Designing an antibody Fv against a toxin-antitoxin protein

The target is a protein from the DPANN group of archaea, annotated as the cytotoxic translational repressor of a toxin-antitoxin stability system. The sequence used here may be one domain of it.

Target sequence: MRIFFTKTSEKQISKLNLRFQDKILKTLEKFEIGEKVDLKKLKGKSDEYRIRVGGYRVILSIKDKDFLVTDVGKRENIYLIFL

The site spans a helix from Leu25 to Ile33, the following loop from Gly34 to Lys36, the N-terminal residues Met1 to Phe5, and nearby Leu39, Lys65 and Phe67. All structures and binding effects below are computed predictions, and none is an experimental finding.

Starting Fv: VH: QVQLVQSGAEVKKPGSSVKVSCKASGYTSSSFAIHWVRQAPGQGLEWMGVIYIFILLDDYNQRFKGRVTITADESTSTAYMELSSLRSEDTAVYYCARAESGVNGLVYWGQGTLVTVSS VL: DIVMTQTPLSLSVTPGQPASISCRSSRSVYSIFGNDRLHWYLQKPGQSPQLLIYKATNRDIGVPDRFSGSGSGTDFTLKISRVEAEDVGVYYCSQSYRYPYTFGQGTKLEIK

The predicted pose of the binder on its target:
């Protein structure tokens, strides 16, 4: 399926150093073709998932069989957003 | 090495259905997407659909208008393609195929399953 | 749906001579991951398709270096620098940019 970024998630990724930007994008490309990634379904929201990439978390939602990256951040910052 | 092994050839009557299996084996065979592609005699390749095994997400070519159902059993690393309301023009070789990390293209192909639809 | 158009549909080549196959997509297949989702397959007589070139320019493992891919966006080319007898078959370009995946019509390569 296709992966899209919100304006928010694009800005969040662009602020990371290039190594982490590359690592996140490569992990998302693996997910796009169905390869195993560190995926967890988020409780309380039926269509939301988290992918872990090192110390960072990538939040995705599924809509119409496409994947929308909504947030990217460090583990501690992501959990505060969704609490 | 990754291998995709398909079920054997089938002869079917118009109006019936067929279910073709594709068993993935090898080092990295589980929890991947399995694609289905068919080829009528003397014709080109036609993508039918995909299943993402570890999240059980499926998608289809709308040309088949809901006649195709793709399923999977993660515990056996096996995908299935069922084509219903068979017509003579559904006579084809049916392939399963899989992409690999960094490539994106379909790297591994099954041996193909001939389905013949005849009255 | 993205239409993939191959030219020529048939090629007859003297052994040792070069061959070139064009593939055009009805829209760009350039992904947000920074690569063209354009692949080349060879189907030898009686066999399943095999990947030759992925992401427009990359040879798959075991593919001889006489095969090369080029192009970007909507226009792509497969070249064989010196055709050998084992290169006989049908060549397909394909896009994996969006579902449904689509293939070109195929180019049949023969030795004359």
């Amino acid at each position: 399926m296709r992966i899209f970024f919100t304006k928010t998630s694009e800005k969040q990724i662009s602020k990371l150093n290039l190594r982490f930007q590359d690592k996140i994008l490569k992990t998302l490309e693996k997910f796009e073709i169905g390869e195993k990634v560190d995926l967890k379904k988020l409780k309380g929201k039926s269509d939301e998932y988290r992918i872990r990439v090192g110390g960072y978390r990538v939040i995705l939602s599924i809509k119409d069989k496409d994947f929308l990256v909504t947030d990217v951040g460090k583990r501690e910052n992501i959990y505060l957003i969704f609490l | 090495q990754v291998q995709l092994v398909q079920s054997g050839a089938e002869v079917k009557k118009p109006g019936s259905s067929v279910k073709v299996s594709c068993k993935a084996s090898g080092y990295t065979s589980s929890s991947f997407a399995i694609h289905w592609v068919r080829q009528a005699p003397g014709q080109g390749l036609e993508w039918m659909g995909v299943i993402y095994i570890f999240i059980l997400l499926d998608d289809y070519n709308q040309r088949f208008k809901g006649r195709v159902t793709i399923t999977a059993d993660e515990s056996t690393s096996t995908a299935y393609m069922e084509l219903s309301s068979l017509r003579s023009e559904d006579t084809a070789v049916y392939y399963c195929a899989r992409a690999e990390s960094g490539v994106n293209g379909l790297v591994y192909w099954g041996q193909g399953t001939l389905v013949t639809v005849s009255s | 749906d993205i239409v993939m158009t191959q030219t020529p549909l048939s090629l007859s080549v003297t052994p040792g001579q070069p061959a070139s196959i064009s593939c055009r997509s009805s829209r760009s297949v350039y992904s947000i991951f920074g690569n063209d989702r354009l692949h080349w397959y060879l189907q030898k007589p009686g066999q399943s398709p095999q990947l030759l070139i992925y992401k427009a320019t990359n040879r798959d493992i075991g593919v001889p270096d006489r095969f090369s891919g080029s192009g970007s966006g909507t226009d792509f080319t497969l070249k064989i620098s010196r055709v050998e007898a084992e290169d006989v078959g049908v060549y397909y370009c394909s896009q994996s940019y969006r579902y449904p995946y689509t293939f070109g019509q195929g180019t049949k390569l023969e030795i004359k």

Numbering is sequential along each chain. Binder residues are marked VH or VL; unmarked residues belong to the target.

At the start, VL Phe33 rests against Ile3, Leu25, Leu28, Glu29 and Glu32, while VL Arg37 forms salt bridges with both glutamates. VL Arg98 lies against Arg2. In CDR-H2, VH Tyr52 hydrogen-bonds to the backbone of Met1 and Glu32, and VH Phe54, VH Ile55 and VH Leu57 meet Leu39, Phe67 and Lys65, respectively. VH Phe32 and VH Ser101 engage Glu35. This design is the initial running best, and each variant is built on and compared with the running best of the moment.

The first variant, VH p.Tyr52Arg + VH p.Ser101Arg, is predicted to destabilize the complex. VH Arg52 still bonds to target backbone, at Phe31 and Glu32, but gives up the tyrosine's contacts with Met1 and Gly34. VL Tyr99 also loses its bond to Met1. VH Arg101 forms no salt bridge with Glu35 and drops the serine's side-chain hydrogen bond. Opposite charges evidently need not pair just because they are close.

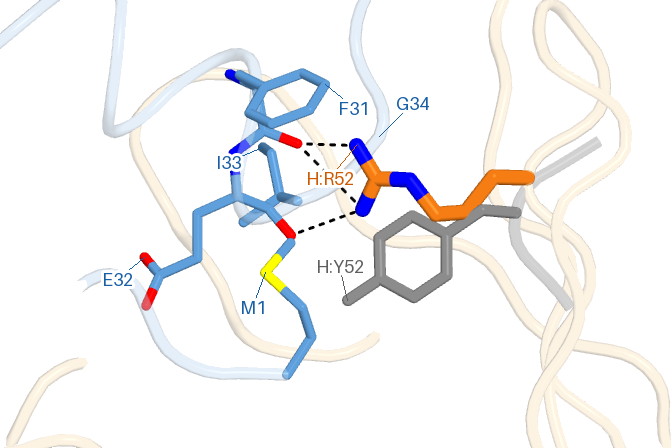
VH p.Tyr52Arg near Met1 and Phe31 to Gly34, with the old side chain gray, the new one orange and target residues blue. Throughout, dashed lines are the polar contacts of just the one model drawn; only those that persist from model to model count as bonds in the text.

VH p.Phe32Asn + VH p.Glu100Tyr + VH p.Ser101His + VL p.Phe33Asn is far inferior by the score. The variant cannot be placed reliably on the target, so its contacts are unknown. It removes aromatic rings from both Glu35 and the helix face, a plausible cost, but the replacements cannot be judged separately.

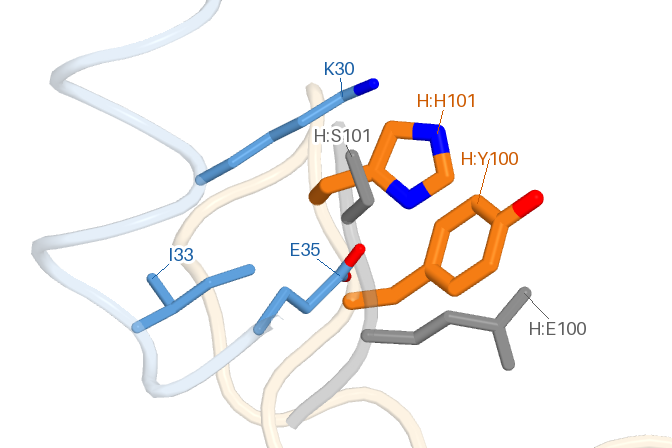
VH p.Ser101His and VH p.Glu100Tyr with Lys30, Ile33 and Glu35.

For VH p.Asn104Pro + VL p.Tyr97Leu, the predicted effect is positive. Both positions only graze the target before and after, around Ile33 and Arg2 respectively. The changes appear elsewhere: VH Ser31 and VH Ala33 gain backbone-to-backbone hydrogen bonds with Lys36 and Gly34, and VH Phe54 reaches Glu35, while VH Ala99 and VH Ser101 lose some contact. Proline restricts backbone motion and may help settle the loops, though that is an inference. Both replacements enter the running best.

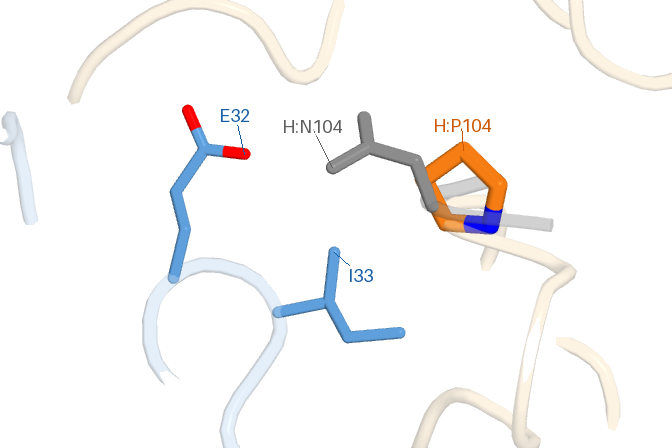
VH p.Asn104Pro beside Glu32 and Ile33.

VH p.Ser31Thr + VH p.Phe32Asn + VH p.Leu57Pro + VL p.Ser31Met is inferior by the score. The binder shifts, and VH Pro57 meets Lys65 where the leucine met Phe67. VL Met31 gains Phe5, but the CDR-H1 backbone bonds to Gly34 and Lys36 disappear, as does the bond from VH Asp58 to Lys65. The new contacts apparently do not repay these losses.

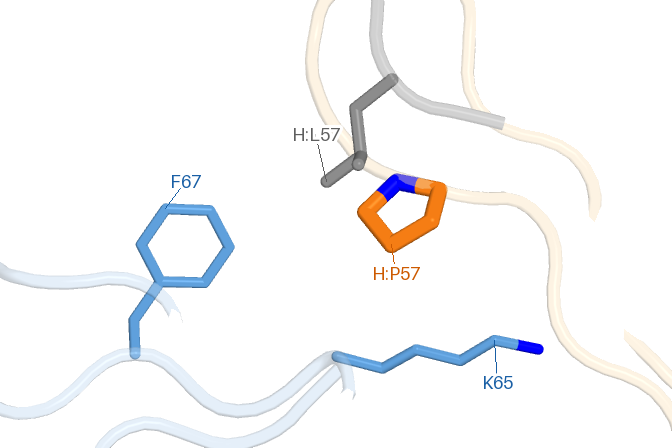
VH p.Leu57Pro with Lys65 and Phe67.

With VH p.Tyr52Asn + VH p.Ser101Asn, predicted stability is essentially unchanged. The smaller VH Asn52 loses Met1, and VH Asn101 bonds to Glu35 through its backbone. CDR-H1 still pairs with Lys36 and Gly34, now using VH Ser30 and VH Phe32. The tyrosine therefore looks dispensable in this setting.

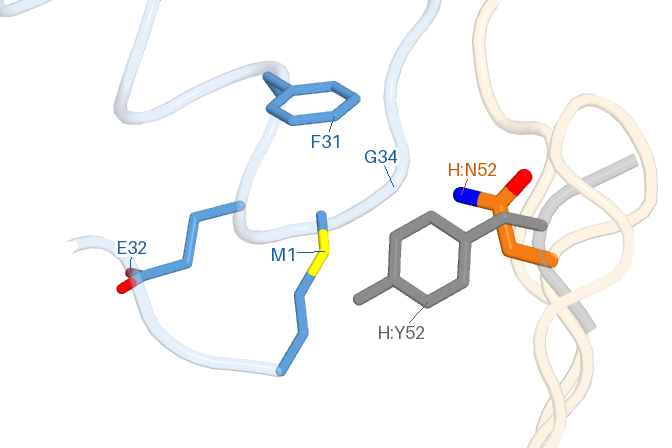
VH p.Tyr52Asn near Met1, Phe31, Glu32 and Gly34.

VH p.Ser30Arg + VH p.Val103Leu scores about level with the running best. VH Arg30 makes a salt bridge with Glu35 where the serine had no lasting contact, and VH Leu103 skims Ile33 as the valine did. A salt bridge at an interface edge competes with water, which may explain the lack of gain.

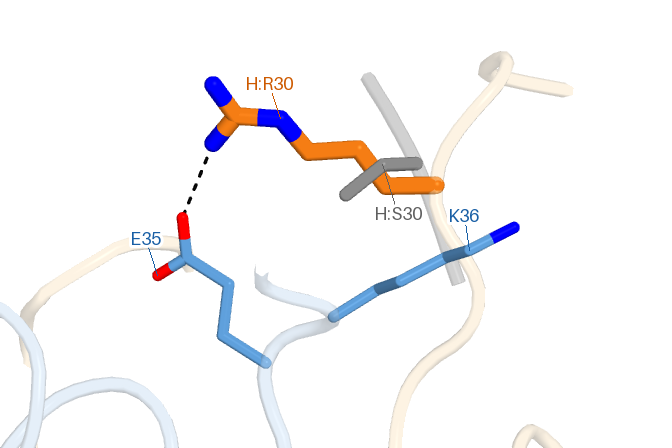
VH p.Ser30Arg with Glu35 and Lys36.

The predicted effect of VH p.Tyr52Leu + VH p.Ser101Arg is neutral. VH Leu52 touches Met1 without the tyrosine's hydrogen bond, and VH Arg101 hardly reaches Glu35. The CDR-H1 backbone bonds are lost, while VH Gly102 gains one to Glu35 and VH Phe54 meets Leu39. These changes may offset each other, and arginine at VH position 101 again finds no salt bridge.

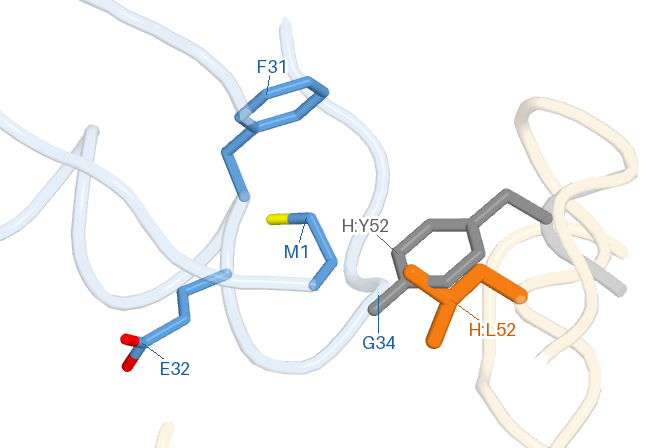
VH p.Tyr52Leu near Met1, Phe31, Glu32 and Gly34.

VH p.Phe32Leu + VL p.Ile32Met has a negative predicted effect. VL Met32 adds Ile3 to the existing contact with Phe5. VH Leu32 no longer lies against Glu35 and bonds to the Gly34 backbone instead, as the CDR-H1 pairing slips along the chain. A similar slip was tolerated earlier, so the missing ring or the more flexible methionine may matter more.

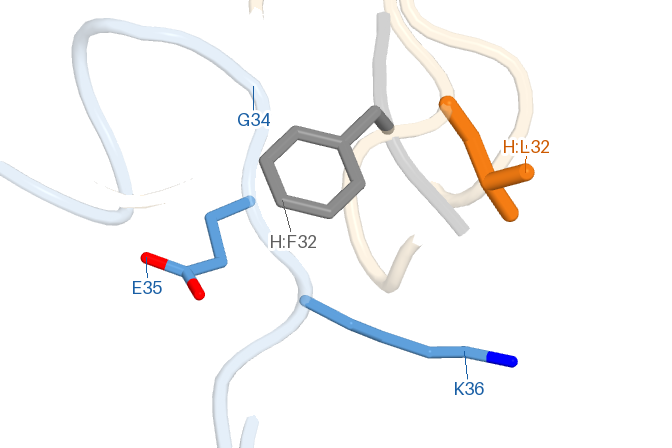
VH p.Phe32Leu beside Gly34, Glu35 and Lys36.

VL p.Phe33Asn + VL p.Leu97Trp is predicted to destabilize the complex greatly. VL Asn33 trades the ring's contacts with Leu25, Leu28, Glu29 and Glu32 for a hydrogen bond to Glu29, which VL Asn35 meanwhile loses. VL Trp97 remains at the margin of Arg2. The likeliest reading is that a small amide cannot cover this leucine-rich surface, although the tryptophan may also contribute.

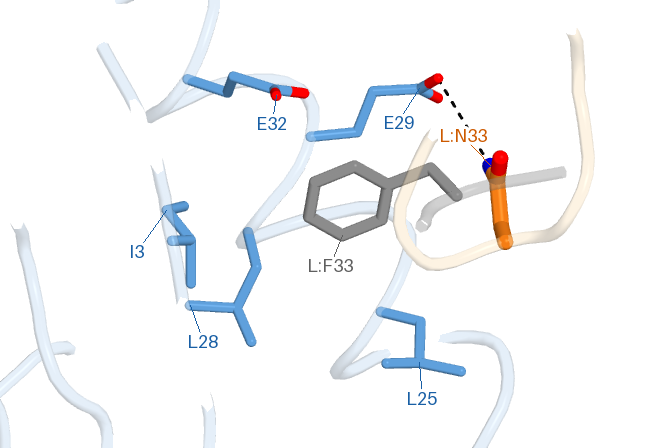
VL p.Phe33Asn against Ile3, Leu25, Leu28, Glu29 and Glu32.

For VH p.Phe54Val + VH p.Ile55Val + VH p.Leu57Asp + VL p.Arg37Met, the predicted effect is strongly negative. No dependable binding arrangement emerges. The replacements shrink or charge CDR-H2 side chains that covered Phe31, Leu39 and Phe67, and remove the positive partner of Glu29 and Glu32. Either loss could be serious.

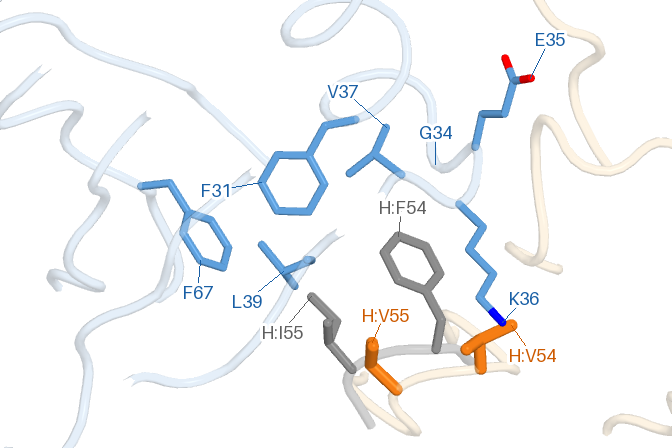
VH p.Phe54Val and VH p.Ile55Val, overlaid on the earlier design's pose, near Phe31, Lys36, Leu39 and Phe67.

VH p.Ser30Ala + VH p.Ser31Gly leaves the score about where it was. VH position 30 stays out of steady contact, and VH Gly31 keeps the backbone bond to Lys36 despite losing the serine's packing. A bond between backbones needs no particular side chain, provided the loop holds its shape.

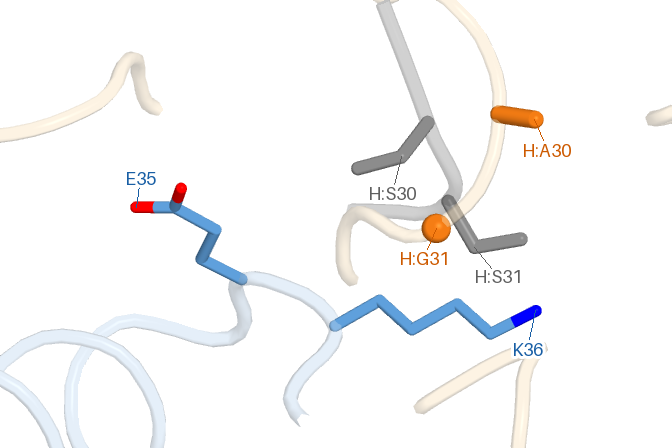
VH p.Ser31Gly and VH p.Ser30Ala beside Glu35 and Lys36.

VH p.Leu106Phe + VL p.Ile32Val is predicted neither to stabilize nor to destabilize the complex appreciably. VH position 106 has no regular target contact with either residue. VL Val32 touches Phe5 as the isoleucine did, suggesting that a smaller branched side chain suffices there.

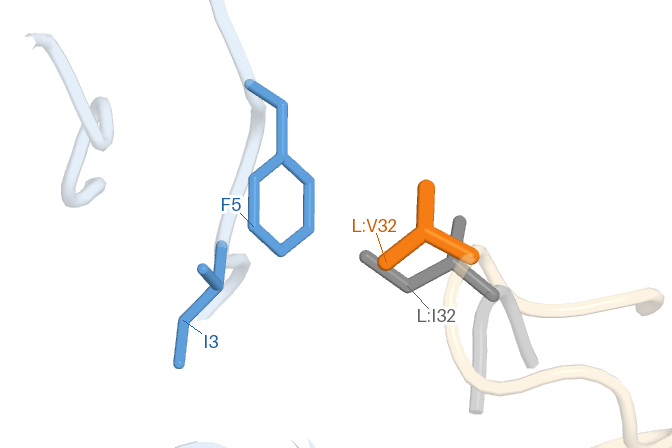
VL p.Ile32Val with Ile3 and Phe5.

VH p.Tyr52His + VL p.Arg98Glu is superior by the score. VL Arg98 held a positive charge next to Arg2, whereas VL Glu98 keeps the contact and forms a salt bridge. VH His52 retains Met1 but loses the hydrogen bond to it and the contact with Gly34. Turning repulsion into attraction is the most plausible explanation, though the pair is not separated. Both replacements are carried into the new running best.

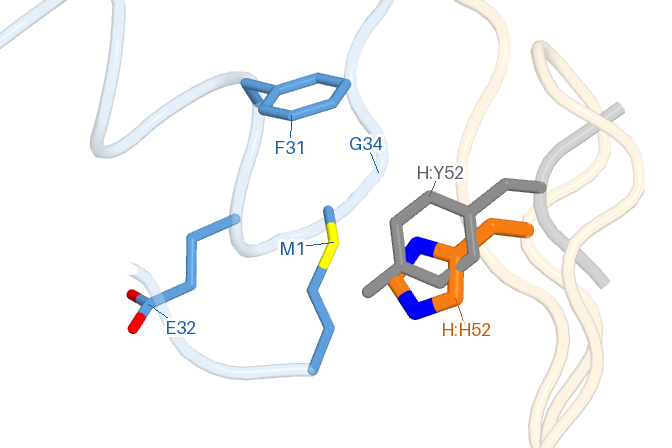
VH p.Tyr52His near Met1, Phe31, Glu32 and Gly34.

VH p.Ile55Val + VH p.Leu57Val is predicted to destabilize the complex. Each valine keeps a neighbor, Phe31 and Lys65 respectively, but both lose Phe67. Since the side chains remain hydrophobic, the cost probably comes from their shorter reach.

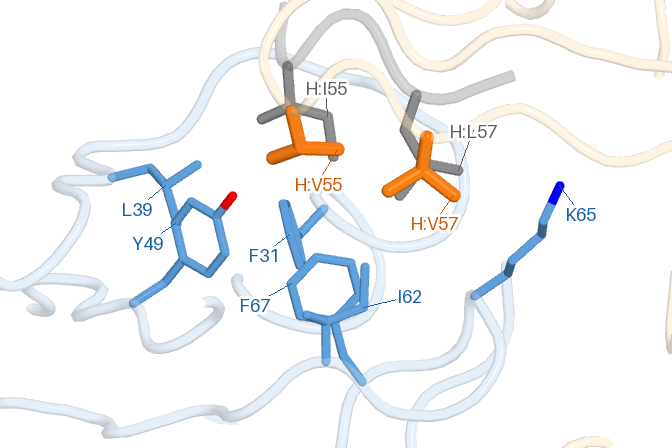
VH p.Ile55Val and VH p.Leu57Val near Phe31, Lys65 and Phe67.

The predicted effect of VH p.Ile55Val + VL p.Phe33Trp is negative. VL Trp33 keeps the phenylalanine's partners and adds Phe5 and a hydrogen bond to Glu32. VH Val55 touches Phe31, Tyr49 and Phe67. However, VL Ile32 loses Phe5 and VH Leu57 loses Phe67. The larger ring may crowd its neighbor, or the valine may fit less well; the contacts do not decide.

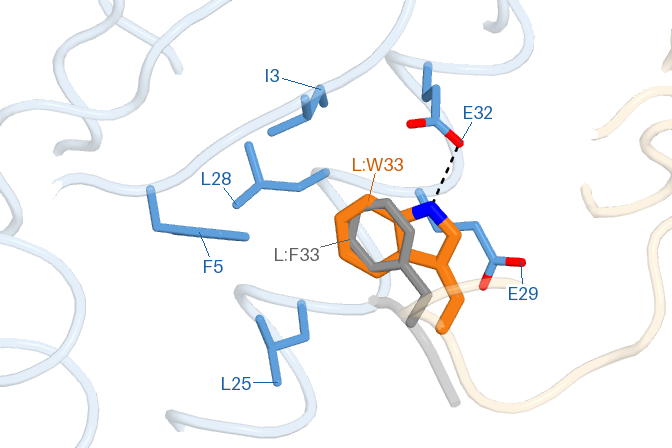
VL p.Phe33Trp against Ile3, Phe5, Leu25, Leu28, Glu29 and Glu32.

VH p.Gly102Thr + VL p.Leu97Ile comes out inferior by the score. Both positions remain marginal, with VH Thr102 brushing Lys30 and Ile33. VH Ser101 loses its hydrogen bond to Glu35, although VL Lys55 gains a salt bridge with Glu29. Glycine may permit a CDR-H3 shape that branched threonine resists.

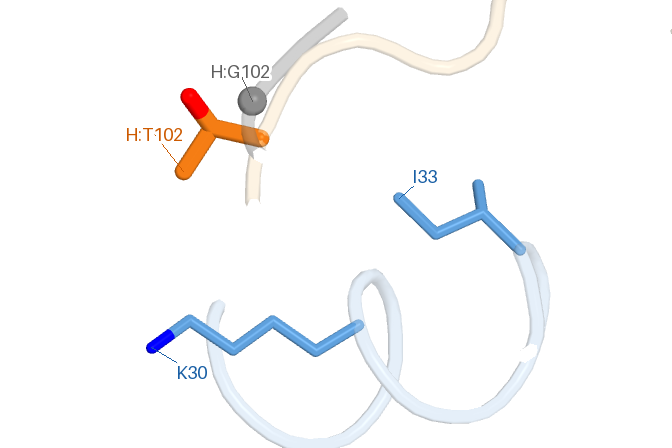
VH p.Gly102Thr beside Lys30 and Ile33.

VH p.His52Ile + VH p.Leu56Asp + VH p.Ala99Val + VL p.Ile32Val is predicted to stabilize the complex. VH Ile52 lies against Gly34 where the histidine met Met1, and VH Val99 fits against Ile33, which the alanine scarcely reached. VH Ala33 and VH Phe54 also close on Gly34, the alanine regaining its backbone bond. VH Asp56 has no steady contact, and VL Val32 keeps Phe5. A closer fit around Ile33 and Gly34 may outweigh contacts lost at Leu39, Lys65 and Phe67. The whole set joins the running best.

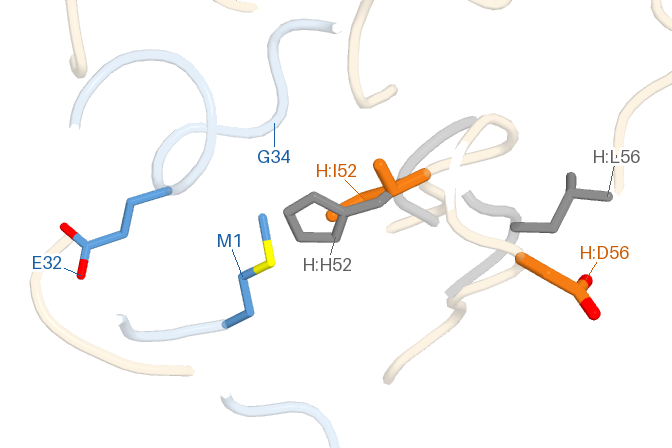
VH p.His52Ile and VH p.Leu56Asp with Met1, Glu32 and Gly34.

VH p.Phe32Glu + VH p.Asp58Tyr + VL p.Phe33His + VL p.Glu98Trp has a large negative predicted effect. VH Glu32 gains a salt bridge with Lys36, and VH Tyr58 preserves the backbone bond to Lys65. VL His33 hydrogen-bonds to Glu32 and the Leu25 backbone but loses Ile3 and Phe5, while VL Trp98 gives up the salt bridge with Arg2. New polar bonds again seem a poor exchange for nonpolar coverage.

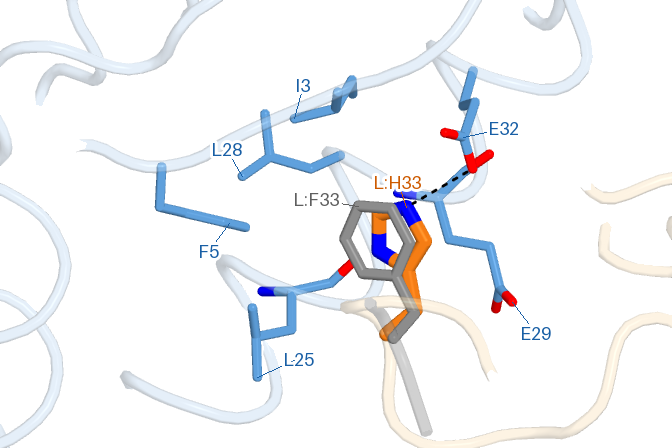
VL p.Phe33His against Ile3, Phe5, Leu25, Leu28, Glu29 and Glu32.

The overall best design carries VH p.Tyr52Ile + VH p.Leu56Asp + VH p.Ala99Val + VH p.Asn104Pro + VL p.Ile32Val + VL p.Tyr97Leu + VL p.Arg98Glu. It is far superior to the start by the score, and its interface is predicted with confidence.

Final Fv: VH: QVQLVQSGAEVKKPGSSVKVSCKASGYTSSSFAIHWVRQAPGQGLEWMGVIIIFIDLDDYNQRFKGRVTITADESTSTAYMELSSLRSEDTAVYYCARVESGVPGLVYWGQGTLVTVSS VL: DIVMTQTPLSLSVTPGQPASISCRSSRSVYSVFGNDRLHWYLQKPGQSPQLLIYKATNRDIGVPDRFSGSGSGTDFTLKISRVEAEDVGVYYCSQSLEYPYTFGQGTKLEIK

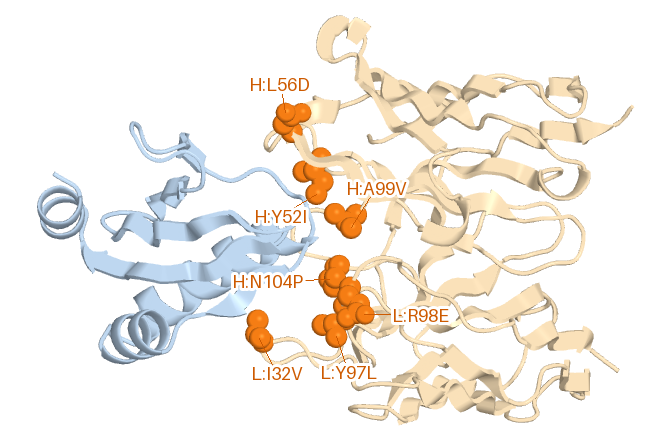
The whole final complex, with the target pale blue, the binder pale orange and side chains that differ from the start as orange spheres.

Because replacements always come in groups, preferences at single positions remain inferences. On the VL side, the predictions favor phenylalanine at position 33 over Ile3, Phe5, Leu25 and Leu28, with valine or isoleucine beside it at position 32. They also favor complementary charges: VL Arg37 facing Glu29 and Glu32, and VL Glu98 facing Arg2.

On the VH side, they favor keeping Phe54, Ile55 and Leu57 of CDR-H2 as a hydrophobic cover from Phe31 toward Lys65 and Phe67, with VH Asp59 paired to Lys65. The target loop suits backbone pairing with CDR-H1, VH Phe32 against Glu35, and compact nonpolar residues such as VH Ile52 and VH Val99 at Gly34 and Ile33. The best design also keeps VH Gly102 and VH Pro104, which may shape CDR-H3.

The predictions argue against polar residues at VL position 33, shorter side chains at VH positions 55 and 57, a positive charge beside Arg2, and giving up nonpolar packing merely to add a hydrogen bond or salt bridge.